Edits to a minibinder for a Lentilactobacillus protein

The target is a DUF4828 domain-containing protein from Lentilactobacillus.

Target sequence: MRKRSFFIFMVSFLISLFHTKRTPKHRPDPADPMFFVGTWQFKDHRERVHRLEIDPDLKLLIDGKDMSAKVSLLTRYELSYVDKFGYKLEIRGNEARPIKFYDESENYTYDLQSANEIEQSN

Starting binder: SYEEALLAAAERADSPEEAREILEAAAFVRRNREEVERRRAAQPDPAARERVYNEFIREIGRQVGGAVVREIQRGYIDLEQ

The two are predicted to dock like this:
Amino acid sequence: MRKRSFFIFMVSFLISLFHTKRTPKHRPDPADPMFFVGTWQFKDHRERVHRLEIDPDLKLLIDGKDMSAKVSLLTRYELSYVDKFGYKLEIRGNEARPIKFYDESENYTYDLQSANEIEQSN
Amino acid sequence: SYEEALLAAAERADSPEEAREILEAAAFVRRNREEVERRRAAQPDPAARERVYNEFIREIGRQVGGAVVREIQRGYIDLEQ
Repeated sequence: MRKRSFFIFMVSFLISLFHTKRTPKHRPDPADPMFFVGTWQFKDHRERVHRLEIDPDLKLLIDGKDMSAKVSLLTRYELSYVDKFGYKLEIRGNEARPIKFYDESENYTYDLQSANEIEQSN
Repeated sequence: SYEEALLAAAERADSPEEAREILEAAAFVRRNREEVERRRAAQPDPAARERVYNEFIREIGRQVGGAVVREIQRGYIDLEQ
């Protein structure tokens, strides 16, 4: 049995068994696509602003171009894709919103802002 | 042409390393231009032609790095001129 694990042991196979221990039986809610859905922006190394859009079907567009990316991971705070060229794209959030965008093709992590925040920041 | 677009982009590069990567992509494109054009023209429909294009772009990324791929994908390097 996995002991970290006591929680996982009870939850993975025995969802109904809250019978003996007050460990959290709560599984994280299924990922909420609306957390990631929206229009975001990041700046590249040349100070160009790029628009990153995620629609409710989790379609990913960068600068209006459909990335043809397939979702490879969706959790509460992480949404990852593999794009049409085979590169991994990761969007990570804090508790409030998406804040980071990793692009494997560039091996670089960008800071994400909402579409309005980059215009107001210095 | 693809090579000409990449050469122009290399002139705009922000660093010597970026310029070198773009010039390597241009050399790769020059070596492979006829093969890619032939394969793309042989395709029966736009989706098949797009797949050939995407495969070529992926190969550029494999040869010289993915940063050039994103410059092309985002339209800052337009290969189709």

All structures and effects on binding described here are computed predictions, not measurements.

Q: G66, in the binder's fourth helix, makes a backbone-to-backbone hydrogen bond with the target's S105. What does G66A do?

A: Predicted affinity decreases, so the start remains the running best. The mutant cannot be placed reliably on the target. Glycine probably lets the two backbones approach so closely that even a methyl group is in the way.

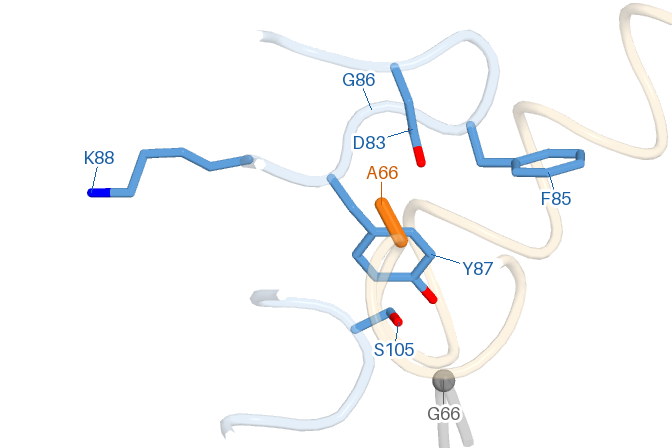
G66A laid onto the earlier pose, with the old residue gray, the new one orange, and target residues including F85, Y87 and S105 blue. Here and below, any dashes link polar atoms that lie close in one sampled model; a bond that most other predictions lack is treated as absent in the text.

Q: The binder's E18, in helix 2, grazes target R46, while its A67, in helix 4, brushes target S105 and E106. How does E18L/A67S fare?

A: The pair is expected to enhance affinity and becomes the running best. L18 still only grazes target R46, and S67 lightly touches target H45 and E106. Elsewhere, binder R58 gains a hydrogen bond to the backbone of target G86. These small shifts do not clearly explain the gain or single out either edit.

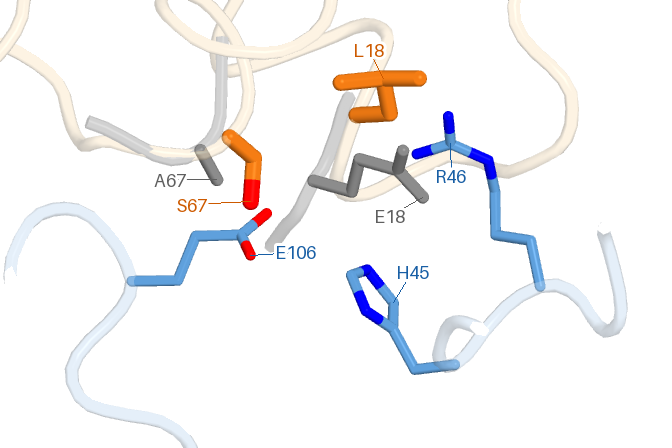
E18L/A67S beside target H45, R46 and E106.

Q: In the running best, R74 in helix 4 only skims target F42, H50, I62 and D63. What happens with R74L?

A: Predicted affinity increases, and the edit is kept. L74 rests against target I62 and K65, and binder Y76 gains a hydrogen bond to target D63. Binder N54 stops packing against target K84, and the bond to target G86 is lost. A compact hydrophobic side chain likely suits the isoleucine and the lysine's hydrocarbon stem better than arginine does.

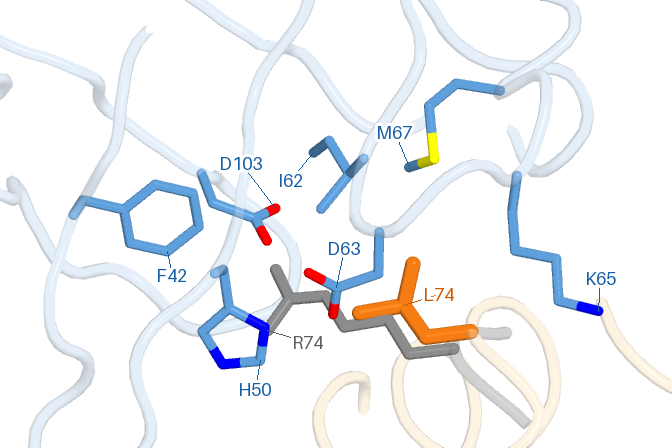
R74L among target H50, I62, D63 and K65.

Q: Binder R58, in helix 3, lies against target F85 and hydrogen-bonds to the backbone of target K84. What about R58Y?

A: Predicted affinity increases sharply, making this the running best. Y58 spreads across target F85, G86 and Y87, and the binder backbone at both Y58 and R62 hydrogen-bonds to target Y87. Binder Q73 also bonds to the backbone of target M67. The tyrosine ring seems to fit this aromatic patch, perhaps seating the helix so that its backbone can take part.

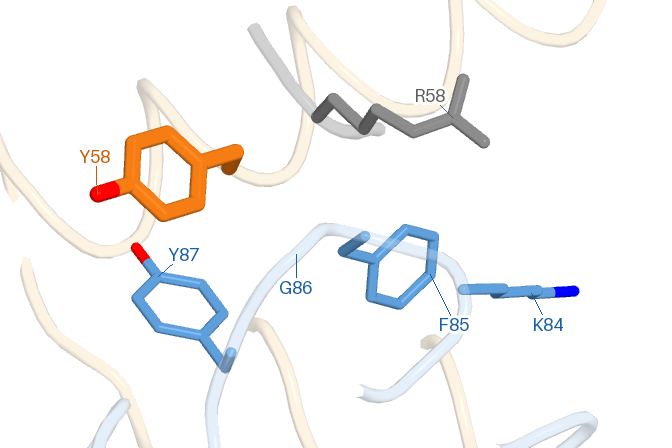
R58Y with target K84, F85, G86 and Y87.

Q: Binder V36, in helix 2, has no lasting contact with the target, while I57, in helix 3, leans on target F85. What follows from V36F/I57W?

A: This mutant is expected to enhance affinity, and both edits carry forward. W57 still meets target F85, and F36 makes no consistent contact. Binder G66 regains its bond to target S105, and binder D14 packs against target R46, though some other contacts fade. The broad indole may cover the phenylalanine better, but an indirect contribution from F36 cannot be excluded.

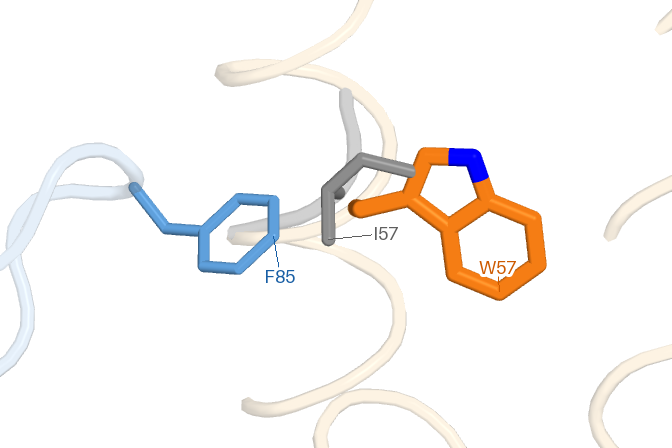
I57W next to target F85.

Q: Binder Y58 covers target F85, G86 and Y87, and binder S67 now hydrogen-bonds to target E106. What if Y58R/S67A restores the starting residues?

A: Predicted affinity decreases steeply, and the running best stands. R58 reaches target G86 and Y87 but not F85, A67 cannot make the serine's hydrogen bond, and binder R62 loses its backbone bond to target Y87. Given the large effect of R58Y alone, losing the tyrosine probably accounts for much of the drop.

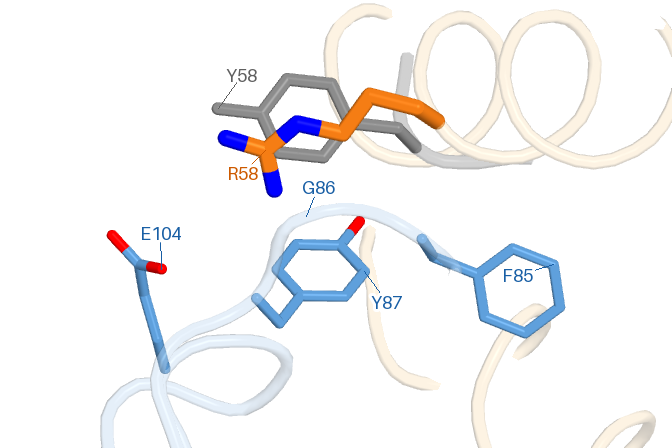
Y58R near target F85, G86 and Y87.

Q: How does S67W, which swaps the binder's small hydrogen-bonding partner of target E106 for a large ring, compare?

A: It is expected to reduce affinity, so serine stays. W67 lies against target H45 and R46, but the bond to target E106 is gone. Extra bulk at this polar spot apparently does not make up for it.

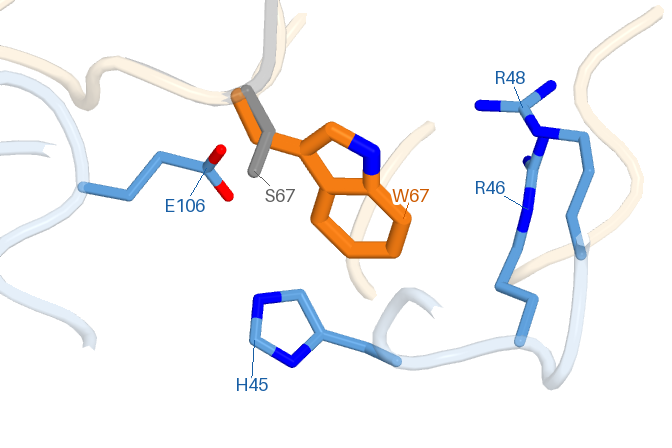
S67W with target H45, R46, R48 and E106.

Q: Binder Q73, in helix 4, sits against target M67 and F85. What is the effect of Q73F?

A: Predicted affinity decreases greatly, and the edit is dropped. F73 keeps both neighbors and also meets target D83 and K84. One possibility is that the nonpolar ring crowds target D83, which forms a salt bridge with binder R70. Touching more of the target need not mean fitting it better.

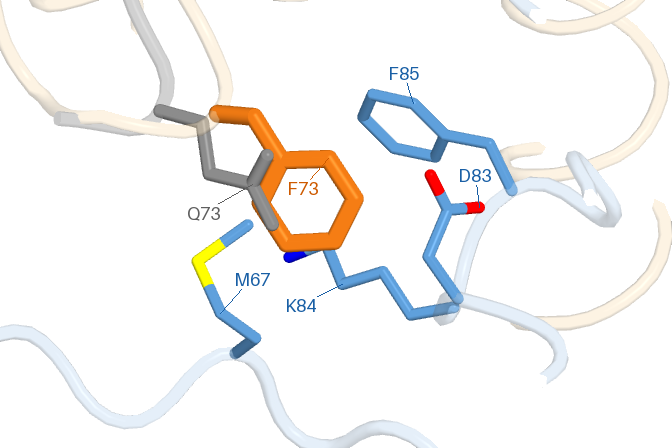
Q73F beside target M67, D83, K84 and F85.

Q: S15, in a binder loop, touches target R46, and R62, in helix 3, bonds through its backbone to target Y87. What does S15Q/R62M do?

A: The pair is expected to reduce affinity and is not kept. Q15 still touches target R46, although neighboring binder D14 no longer packs there. M62 contacts target Y87 without the hydrogen bond. Either loss could matter, and the edits are not tested apart.

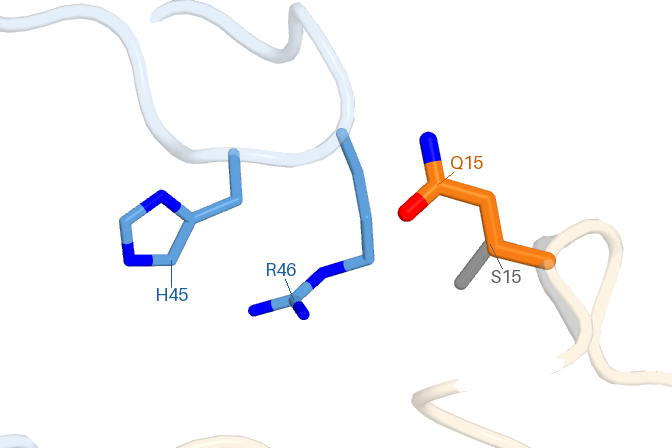
S15Q near target H45 and R46.

Q: In the same binder loop, D14 rests against target R46 and forms a salt bridge with it. How does D14W turn out?

A: Predicted affinity decreases, leaving the running best unchanged. W14 lies against target R46 and R48, but the salt bridge disappears and binder L18 no longer packs against R46. The two arginines likely favor a negative charge over a neutral ring.

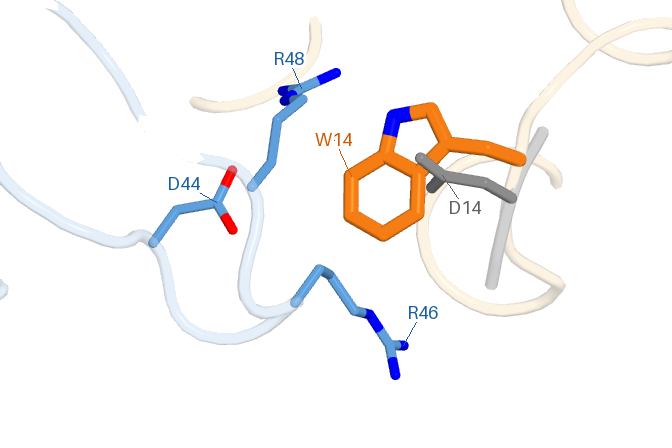
D14W with target D44, R46 and R48.

Q: Binder L74 nestles against target I62 and K65, and Y76, in the loop after it, hydrogen-bonds to target D63. What comes of L74Y/Y76R?

A: This mutant is expected to reduce affinity substantially and is set aside. Y74 contacts target H50, I62 and M67, while R76 loses the hydrogen bond and brings a positive charge close to target R48. Repulsion is a plausible cause, though the larger residue at binder position 74 may share the blame.

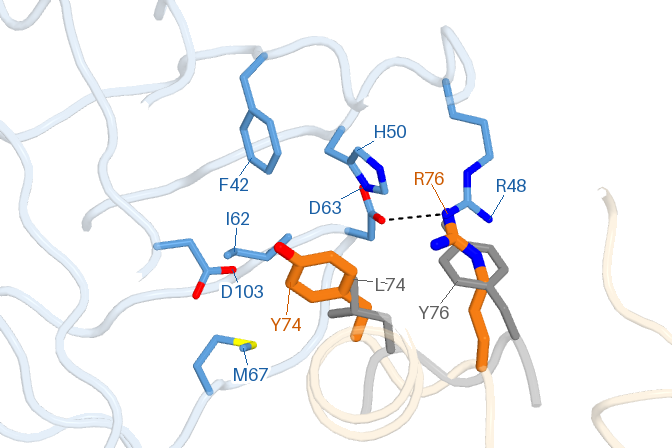
L74Y/Y76R among target R48, H50, I62, D63 and M67.

Q: What happens when Y58E puts an acid in place of the binder ring that spans target F85, G86 and Y87?

A: There is a large decrease in predicted affinity, so tyrosine stays. E58 holds only target F85, and the binder's backbone bonds to target Y87 vanish. A smaller, charged side chain seems a poor cover for this largely nonpolar surface.

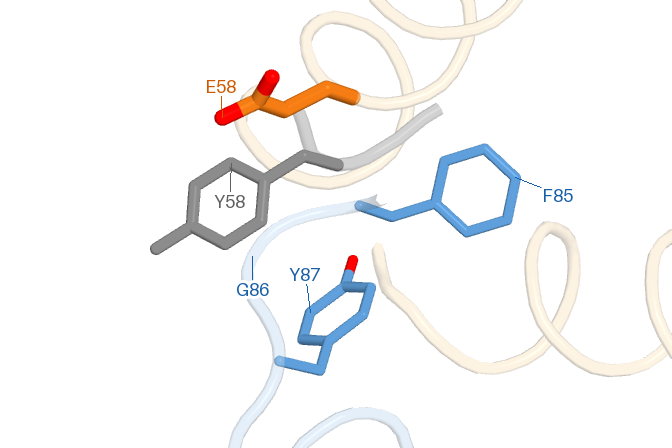
Y58E beside target F85, G86 and Y87.

Q: Y58R/L74F changes both the binder's tyrosine on that aromatic patch and its leucine on target I62 and K65. How does it compare?

A: Predicted affinity decreases markedly, and neither edit is kept. R58 touches target F85 and bonds to the target backbone at K84 and F85, while F74 meets target H50 and I62. The backbone bonds to target Y87 are lost, as is binder G66's bond to target S105. Arginine at 58 could explain the drop by itself, so the effect of F74 is uncertain.

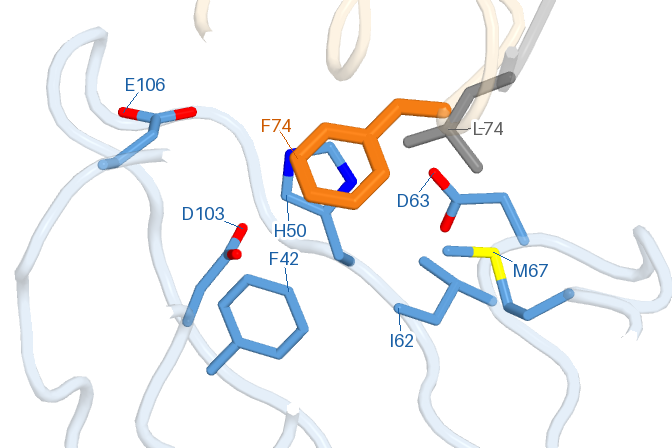
L74F with target F42, H50, I62 and M67.

Q: Binder R70, in helix 4, forms salt bridges with target D83 and D103, hydrogen-bonds to target S105 and lies along target M67. What does R70I do?

A: It is expected to reduce affinity severely, so arginine remains. I70 only brushes target D103 and S105, although binder Y53 and V69 pick up contacts with target F85 and Y87, respectively. The likely cost is leaving two acidic groups in the interface without their positive partner.

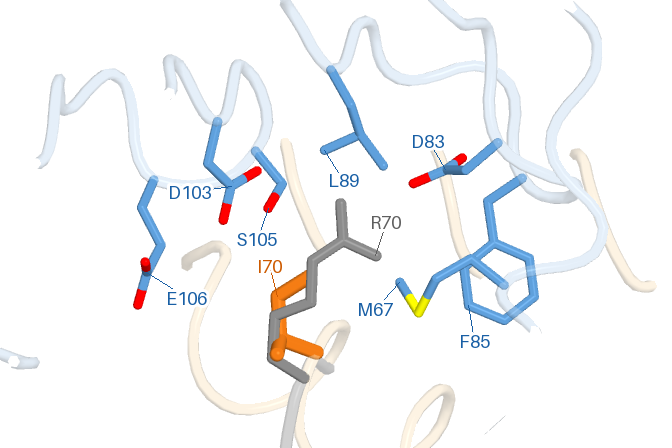
R70I among target M67, D83, D103 and S105.

Q: Binder D14 pairs with target R46, and binder G66 meets the backbone of target S105. What about D14N/G66Y?

A: Predicted affinity decreases sharply, and the running best holds. The mutant has no trustworthy bound arrangement, so its contacts cannot be read. Since alanine at 66 also unsettles the prediction, a tyrosine probably has no room there. Removing the charge at 14 may add to the loss.

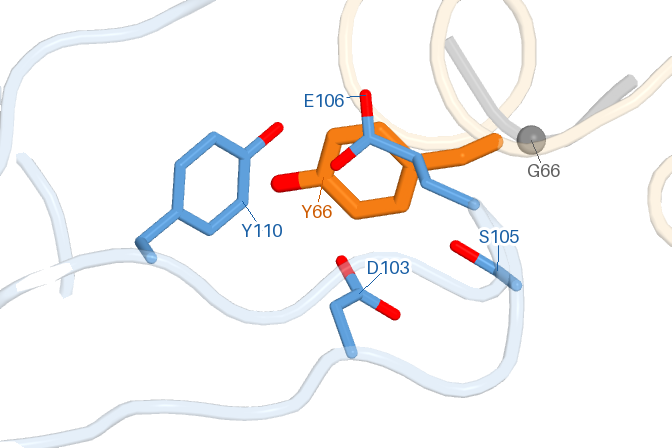
G66Y laid onto the earlier pose, near target D103, S105, E106 and Y110.

Q: D14L/Y58F alters the binder's salt-bridge partner for target R46 and its ring on target F85, G86 and Y87. What is the result?

A: The pair is expected to reduce affinity greatly and is dropped. L14 touches target R46 and R48 with no salt bridge. F58 covers the same patch as tyrosine, yet the binder's backbone bonds to target Y87 disappear. The hydroxyl may help position the helix, but its role cannot be separated from the lost charge at 14.

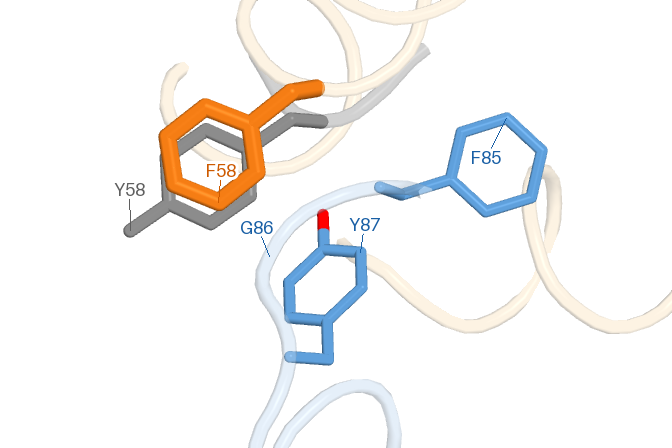
Y58F against target F85, G86 and Y87.

Q: In the binder's helix 4, S67 hydrogen-bonds to target E106 and V69 touches target F85. How does S67R/V69L do?

A: Predicted affinity decreases, and neither edit carries forward. R67 leans on target H45 without bonding to E106, and L69 reaches target Y87 as well as F85. As with S67W, losing the serine's bond may be the cost, though the leucine could also contribute.

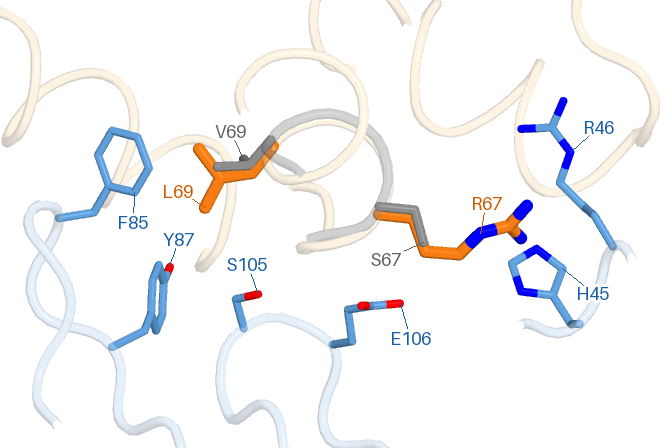
S67R/V69L with target H45, F85, Y87 and E106.

The best design overall carries E18L/V36F/I57W/R58Y/A67S/R74L. Its interface is modelled with confidence, and its predicted affinity is much higher than that of the start.

Final binder: SYEEALLAAAERADSPELAREILEAAAFVRRNREEFERRRAAQPDPAARERVYNEFWYEIGRQVGGSVVREIQLGYIDLEQ

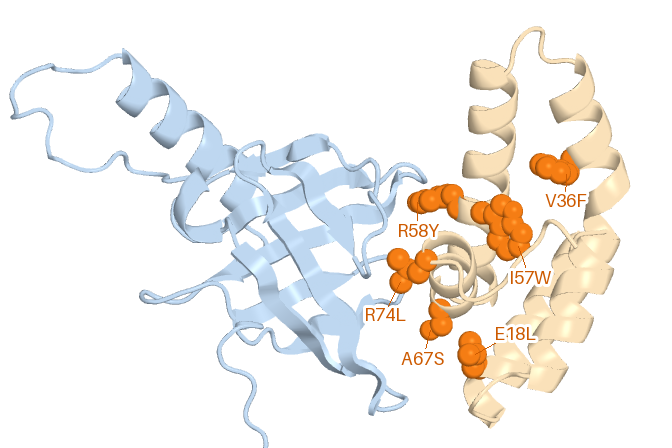
The whole final complex, with the target pale blue, the binder pale orange, and side chains that differ from the start as orange spheres.

Against this target, the predictions favor an interface carried by the binder's third and fourth helices. In helix 3, they favor tyrosine at 58 over the target's F85, G86 and Y87, with the binder backbone at 58 and 62 bonded to Y87. Tryptophan at 57 may help cover target F85, though it is tested only in a pair. In helix 4, they favor glycine at 66 for a close approach to target S105, arginine at 70 for target D83 and D103, and leucine at 74 against target I62 and K65. Around these, they prefer a small hydrogen-bonding residue at binder position 67 for target E106, and an acid at binder position 14 for target R46.

They disfavor added bulk at binder positions 66, 67 and 73, a charged side chain at 58, and the loss of charge at 14 or 70. A positive residue at 76, near target R48, is probably best avoided too. Hydrophobic side chains tend to be favored where they fit a nonpolar patch, and disfavored where they displace a well-placed salt bridge.